Target, a bacterial YHS domain-containing protein: MSKTTLTDGSPVTPDHREINPATGQQKGYVVLSAEERAKGFVRPVRRTYVHSKCGVATTMGQAIAETYARQPDFYSGTFCVGCRPHFPVGEDGEFVWDDGSKVGT

Starting binder, an antibody Fv: VH: EVQLVQSGAEVKKPGESLKISCKGSGYDFTDYDIGWVRQMPGKGLEWMGIIYFYEGYIRYSPSFQGQVTISADKSISTAYLQWSSLKASDTAMYYCARKNTRSRRSYSLAYWGQGTLVTVSS VL: QSVLTQPPSVSGAPGQRVTISCTGSSSDGFERWYTHWYQQLPGTAPKLLIYGNRRRPSGVPDRFSGSKSGTSASLAITGLQSEDEADYYCQSYPDNTDVVVFGGGTKLTVL

Predicted starting complex, target first:
């Protein structure tokens, strides 16, 4: 069993990173499988983050939120609905949670 | 200790096939993706592609798509780079390298094999 | 394919500071990518020197530092030593292509 899936549980496809030009989002987003997420979380499950540079909040899907909670460094970037491309996450990233902590830490 | 040990140097003729190996040890082999990098004599580093173990697929650089095959045998913790028909222009040093972290988007390569020199001469 | 431009060579005297630039394209979104740096000593495999724009792996001295602003990343080496004579490569990963890109490399000569 693969340890990752797309958000709907289907297998990851090679084209998942293709950008929809109308939205700026990827065709598909990779998450840890439901089995991997069921092993528990090391962070709170949080769905809303803010892009520090533009101030716009973005809400992610549950599977992505659980993936951050299970493995905080899983992603290197995330989408900003205000700016429309992806930007870095992590200690040097551009996104924060509601409590001001860095997304991806 | 994380180590990547590559197979020994190869001297080949054009048209011959070749499969070189990269064995990982000191970590859970399938937890970290393995990339391949070419360095032609006196030249810089060129990314060839990567095997994504969690996703179960291989991404090739456009320059190398259809030119080589990347594969792995997880039961022996070994990645492979393979040519079906070598050309003189394939003469180069070939490195395998492991990602620094399990992060999907972090493509820093922290652990490198010693390299496999492939010489293809007519 | 995206291109990362480095000067072909730089030089400095022992004890001095040198910088090596790595320039990407704003149209490729370079400012949004992490940039990594590698040192390749003569006859050896590359070694990860800086990752995530500015982070040092364990064992890399703090006289090596990285920074990134706009379309330019920079590796700085202070207190230059003869053993720093090597080739240096920047590397990034353009989000939209899923392709790892290396710079052309910079030969550092210690005078």

The starting site ran from K3 and T4, across H16, R17 and the loop around F74, to P88 and the acidic pair E91 and D92. Target residues appear without a prefix, while H: and L: mark the binder's heavy and light chains, each numbered sequentially. All structures and binding outcomes here were computed, not measured.

## Trial 1: H:Y107→H

In the starting design, the first template, H:Y107 of CDR-H3 hydrogen-bonded to R17. With histidine there, computed binding stayed about level, and the template was unchanged. The shorter ring made no lasting target contact, suggesting that the bond contributed little.

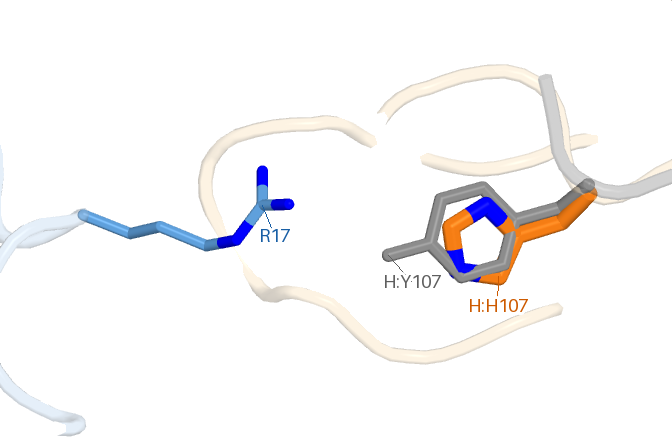
H:Y107→H beside R17, with the old side chain gray, the new one orange and the target blue. Here and below, any dashes link polar atoms that lie close in one sampled model; the description keeps to bonds found in a majority of the models.

## Trial 2: H:E55→Y/H:R104→L

H:E55 in CDR-H2 rested on V12. H:R104 in CDR-H3 hydrogen-bonded to H16, lay against V30 and F74, and sat near the like-charged R17. The pair ranked about the same and was dropped. Tyrosine covered T4 and V30, while leucine met F74 and Y75 and kept the backbone bond to F74. New packing and less repulsion may have offset the lost contacts.

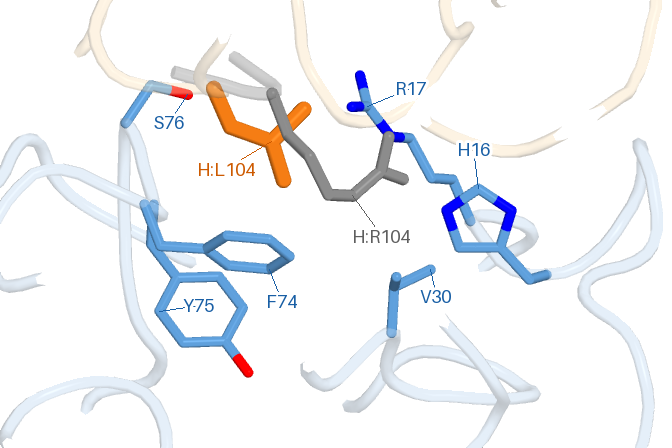
H:R104→L among H16, R17, V30, F74 and Y75.

## Trial 3: L:R54→Y

This CDR-L2 arginine formed a salt bridge with D92. Tyrosine brought a predicted loss and was not kept. Its placement was too uncertain to interpret, although removing a positive charge beside an acidic patch was a plausible cost.

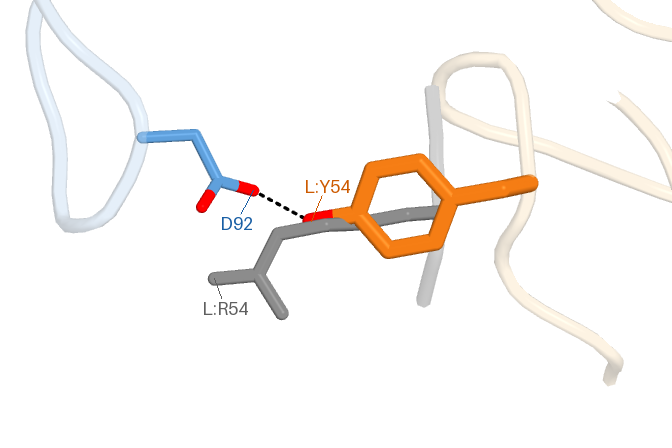
L:R54→Y with D92.

## Trial 4: L:R32→S/L:D95→Y

L:R32 in CDR-L1 lay on P85 and F87 and bonded to the H86 backbone; L:D95 in CDR-L3 only grazed R17 and H86. The ranking hardly moved, so the template stood. Serine touched P88 and hydrogen-bonded to E94. Tyrosine lay against Q26 and H86 and bonded to Q26, which lost its bond to H:R105. Gains and losses may have cancelled.

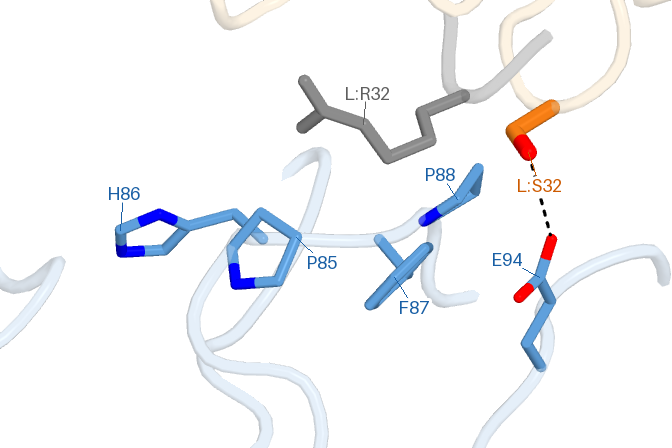
L:R32→S near P85, H86, F87, P88 and E94.

## Trial 5: H:Y54→H

H:Y54 in CDR-H2 leaned on K3 and T4, its backbone bonded to T4. Histidine ranked better and entered the template. It stayed against K3, and its backbone now bonded to both S2 and T4. The smaller ring may have fitted the target's N-terminus more easily, though contacts also appeared elsewhere, including a salt bridge from L:D95 to R17.

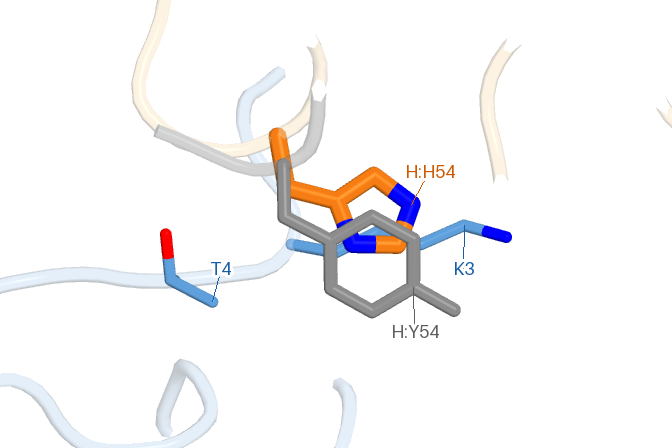
H:Y54→H beside K3 and T4.

## Trial 6: H:R102→F/L:D95→Y

H:R102 in CDR-H3 scarcely reached Q71, and L:D95 held its salt bridge to R17. Computed binding went up sharply, and both edits were carried forward. Phenylalanine settled against the target's K3 and L32, with a backbone bond to Q71. Tyrosine packed against Q26 and H86, hydrogen-bonding to Q26 and, through its backbone, to R17. Both rings probably filled underused surface, but this trial could not divide the credit.

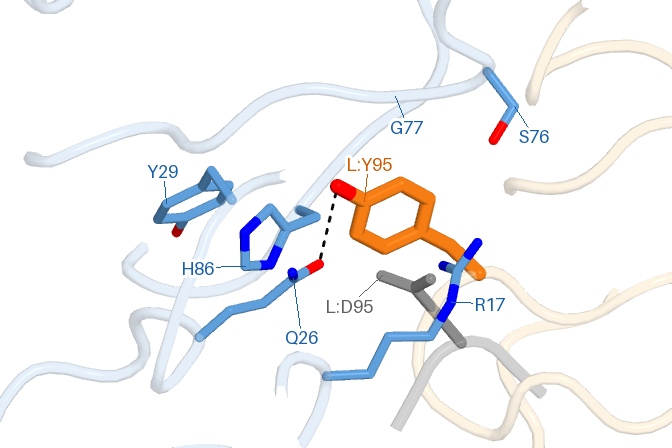
L:D95→Y among R17, Q26, Y29 and H86.

## Trial 7: H:R105→Q

H:R105 in CDR-H3 stretched along D73, Y75 and S76 and bonded to the backbones of P72, F74, Y75 and G104. Glutamine ranked far worse and was discarded. Only packing against Y75 and S76 remained. The shorter, neutral side chain probably could not replace arginine as a donor to several backbone carbonyls.

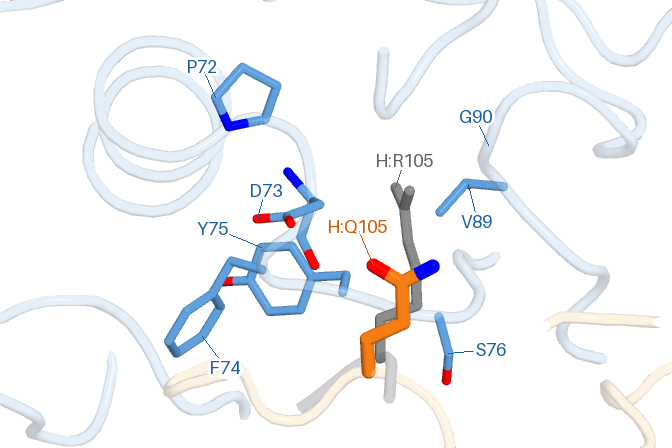
H:R105→Q along P72, D73, F74, Y75 and S76.

## Trial 8: L:Y95→S

L:Y95 engaged Q26 and H86 with its side chain and R17 with its backbone. Serine produced a large predicted loss, so tyrosine stayed. Only the backbone bond survived, and L:W33 also lost contact with H86 and F87. This single edit pointed to the tyrosine side chain as a support for both its own contacts and nearby packing.

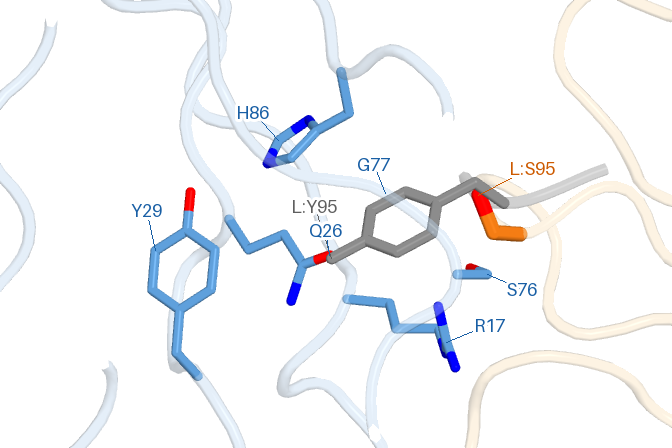
L:Y95→S with R17, Q26, Y29 and H86.

## Trial 9: L:R32→H

In this template, L:R32 rested on F87 and P88. The histidine variant was expected to be a much weaker binder and was set aside. It kept both contacts and added a hydrogen bond to E94. Elsewhere, H:D31 lost its packing against K3 and L:Y95 its backbone bond to R17, but the contacts did not explain so large a drop.

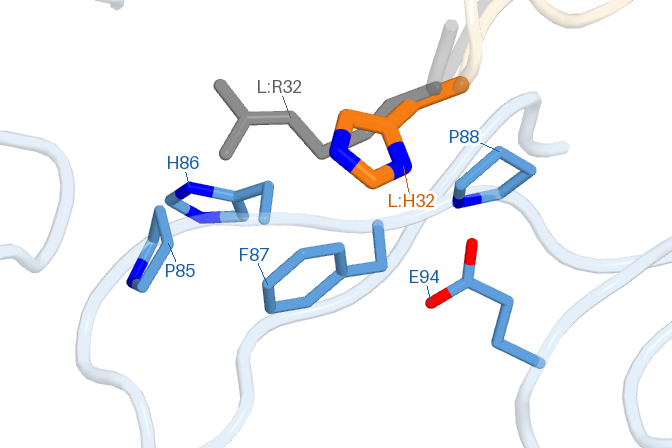
L:R32→H near F87, P88 and E94.

## Trial 10: L:R32→S/L:Y95→N

The arginine had covered F87 and P88, and the tyrosine had engaged R17, Q26 and H86. Computed binding went down steeply; neither edit was kept. Serine merely brushed H86 through P88, and asparagine found no stable partner. Losing the tyrosine ring was a likely cause, as in trial 8, though serine may have contributed.

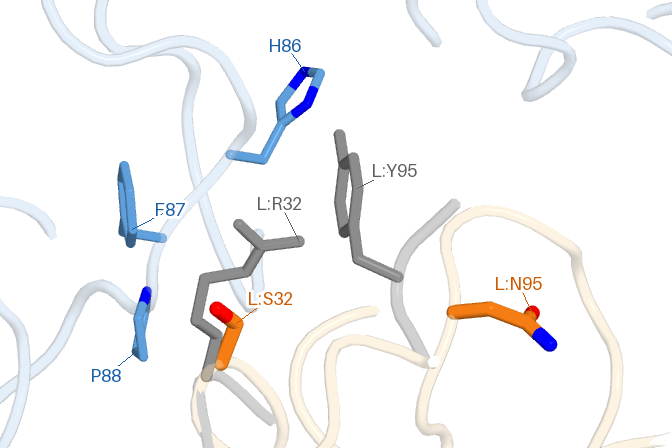
L:R32→S/L:Y95→N near H86, F87 and P88, with the old binder overlaid on the new pose.

## Trial 11: H:H54→Q/H:T101→E

H:H54 touched S2 and K3 and hydrogen-bonded to both, whereas H:T101 in CDR-H3 had no regular partner. The result was a predicted gain, and the pair joined the template. Glutamine preserved both bonds and the K3 packing, and L:W33 gained contact with P88. Glutamate sat near the like-charged D73, normally an unfavorable arrangement. Neither new residue's contacts accounted for the gain.

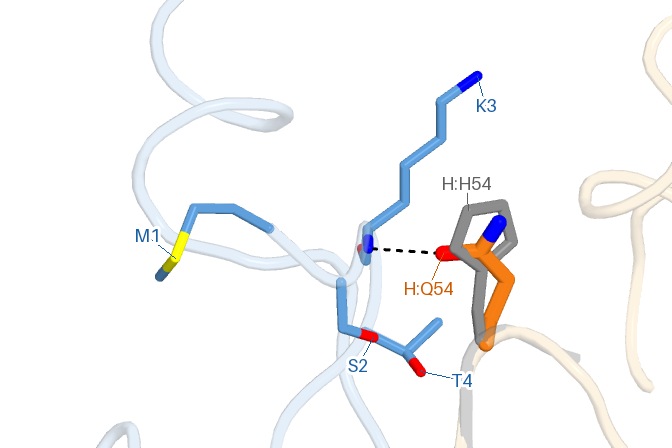
H:H54→Q beside M1, S2, K3 and T4.

## Trial 12: H:Q54→D/H:R105→Q

H:Q54 held S2 and K3, while H:R105 engaged P72 through S76 and G104. The variant ranked far worse, leaving the template intact. Aspartate added hydrogen bonds to T4. Glutamine bonded through its backbone to F74 and S76 but lacked arginine's bonds to P72, Y75 and G104. Given trial 7, that loss was the likelier cause.

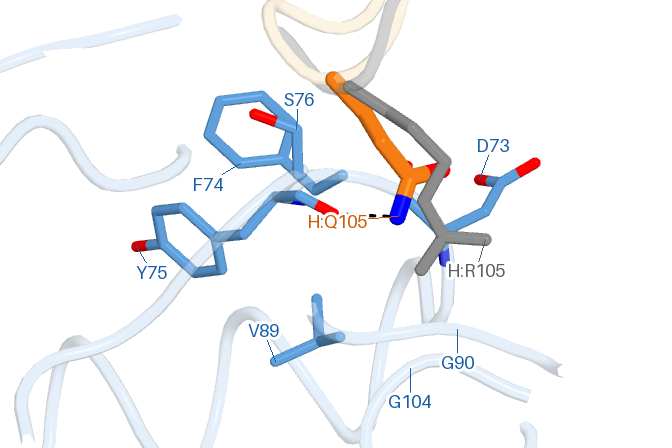
H:R105→Q with D73, F74, Y75, S76 and G104.

## Trial 13: H:F102→Y/L:Y95→N

H:F102 contacted the target's K3, L32 and Q71, and L:Y95 contacted Q26 and H86. Computed binding went down, and the pair was rejected. H:Y102 made no persistent contact, while L:N95 bonded to R17 and left Q26 and H86. The added hydroxyl may have suited the nonpolar contact poorly, but its effect could not be separated from losing the light-chain ring.

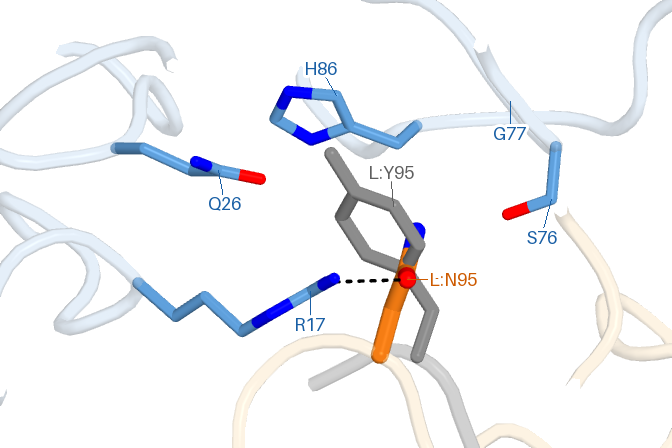
L:Y95→N among R17, Q26 and H86.

## Trial 14: H:Q54→D/H:F102→S

Both old residues lay against K3, with H:Q54 also reaching S2 and H:F102 reaching the target's L32 and Q71. A large predicted loss followed, and the template stood. Aspartate bonded extensively along S2 through T4, but serine held none of phenylalanine's contacts. Extra polar bonds apparently could not replace the ring, although aspartate may have carried its own cost.

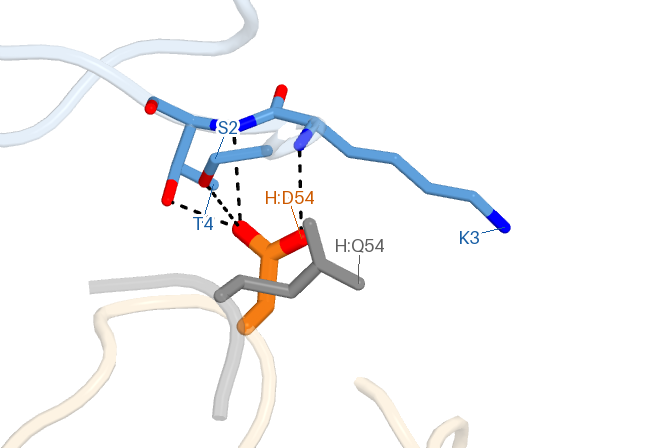
H:Q54→D beside S2, K3 and T4.

## Trial 15: L:R32→L

L:R32 still lay against F87 and P88. With leucine, the design was expected to be a stronger binder and became the template. Leucine itself had no sustained target contact, so direct contacts did not explain the gain. Neighboring L:W33 newly reached S76, perhaps reflecting a better-seated CDR-L1.

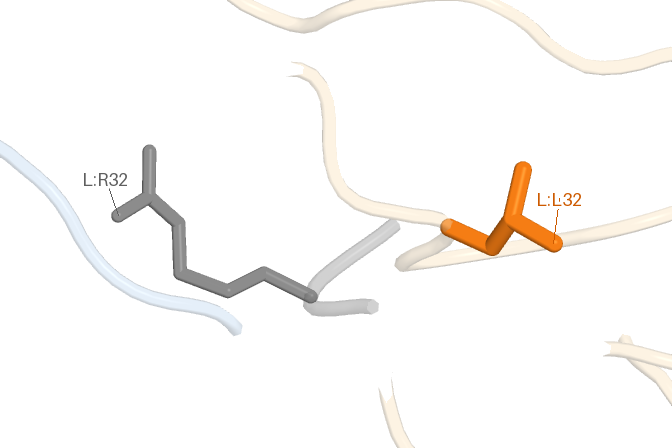
L:R32→L, with the old binder overlaid on the new pose and no target residue close enough to draw.

## Trial 16: H:S103→D

H:S103 in CDR-H3 sat against F74. Aspartate ranked worse and was not adopted. It made no stable contact, and H:F102 came away from the target's K3 and L32. Another negative charge near D73 and H:E101 may have displaced the loop.

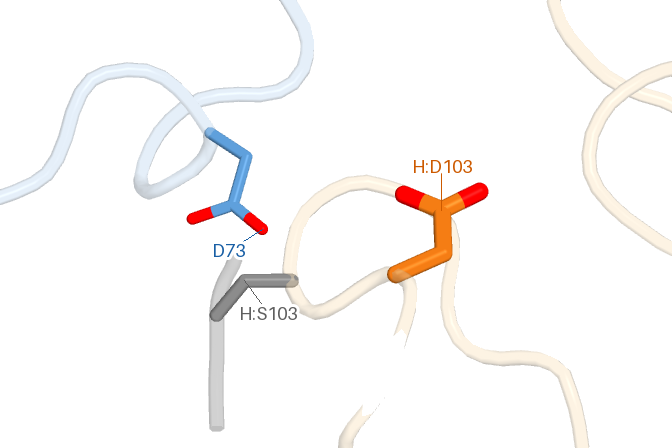
H:S103→D near D73, with the old binder overlaid on the new pose.

## The resulting design

The best design came from trial 15 and carried H:Y54→Q/H:T101→E/H:R102→F/L:R32→L/L:D95→Y. It ranked far better than the start, and its interface was predicted with confidence.

Final sequence: VH: EVQLVQSGAEVKKPGESLKISCKGSGYDFTDYDIGWVRQMPGKGLEWMGIIYFQEGYIRYSPSFQGQVTISADKSISTAYLQWSSLKASDTAMYYCARKNEFSRRSYSLAYWGQGTLVTVSS VL: QSVLTQPPSVSGAPGQRVTISCTGSSSDGFELWYTHWYQQLPGTAPKLLIYGNRRRPSGVPDRFSGSKSGTSASLAITGLQSEDEADYYCQSYPYNTDVVVFGGGTKLTVL

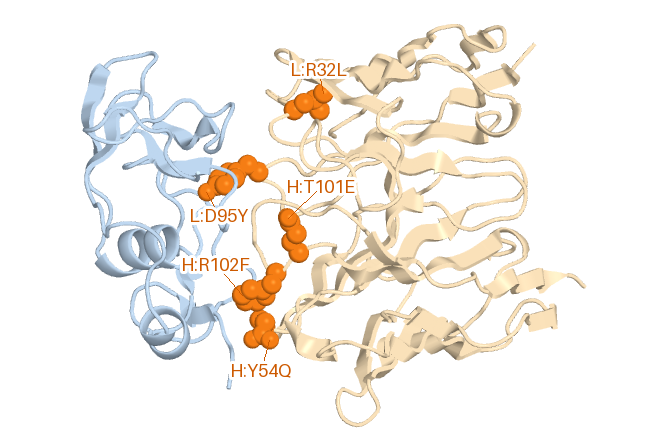
The whole final complex, with the target pale blue, the binder pale orange and side chains that differ from the start as orange spheres.

## What the predictions favored

The clearest preferences were for arginine at H:105, donating hydrogen bonds to the target backbone around Y75, and tyrosine at L:95, covering Q26 and H86. Every shorter replacement tried at either position came with a predicted loss. The predictions also favored arginine at L:54 facing E91 and D92, and small, neutral serine at H:103. Phenylalanine at H:102 appeared to suit the target's K3 and L32, though it was never edited alone.

Histidine was preferred to tyrosine at H:54, and glutamine ranked better still when paired with H:T101→E, suggesting a medium-sized polar residue there. At L:32, leucine was favored for reasons that remained unclear. L:W33 spread over S76, G77 and H86 through P88, L:Y93 and L:D98 held R17, and H:D31 paired with K3, but none of these was varied.

The predictions argued against histidine at L:32, aspartate at H:103, and giving up the H:102 ring or H:105 arginine in exchange for more hydrogen bonds at the target's N-terminus.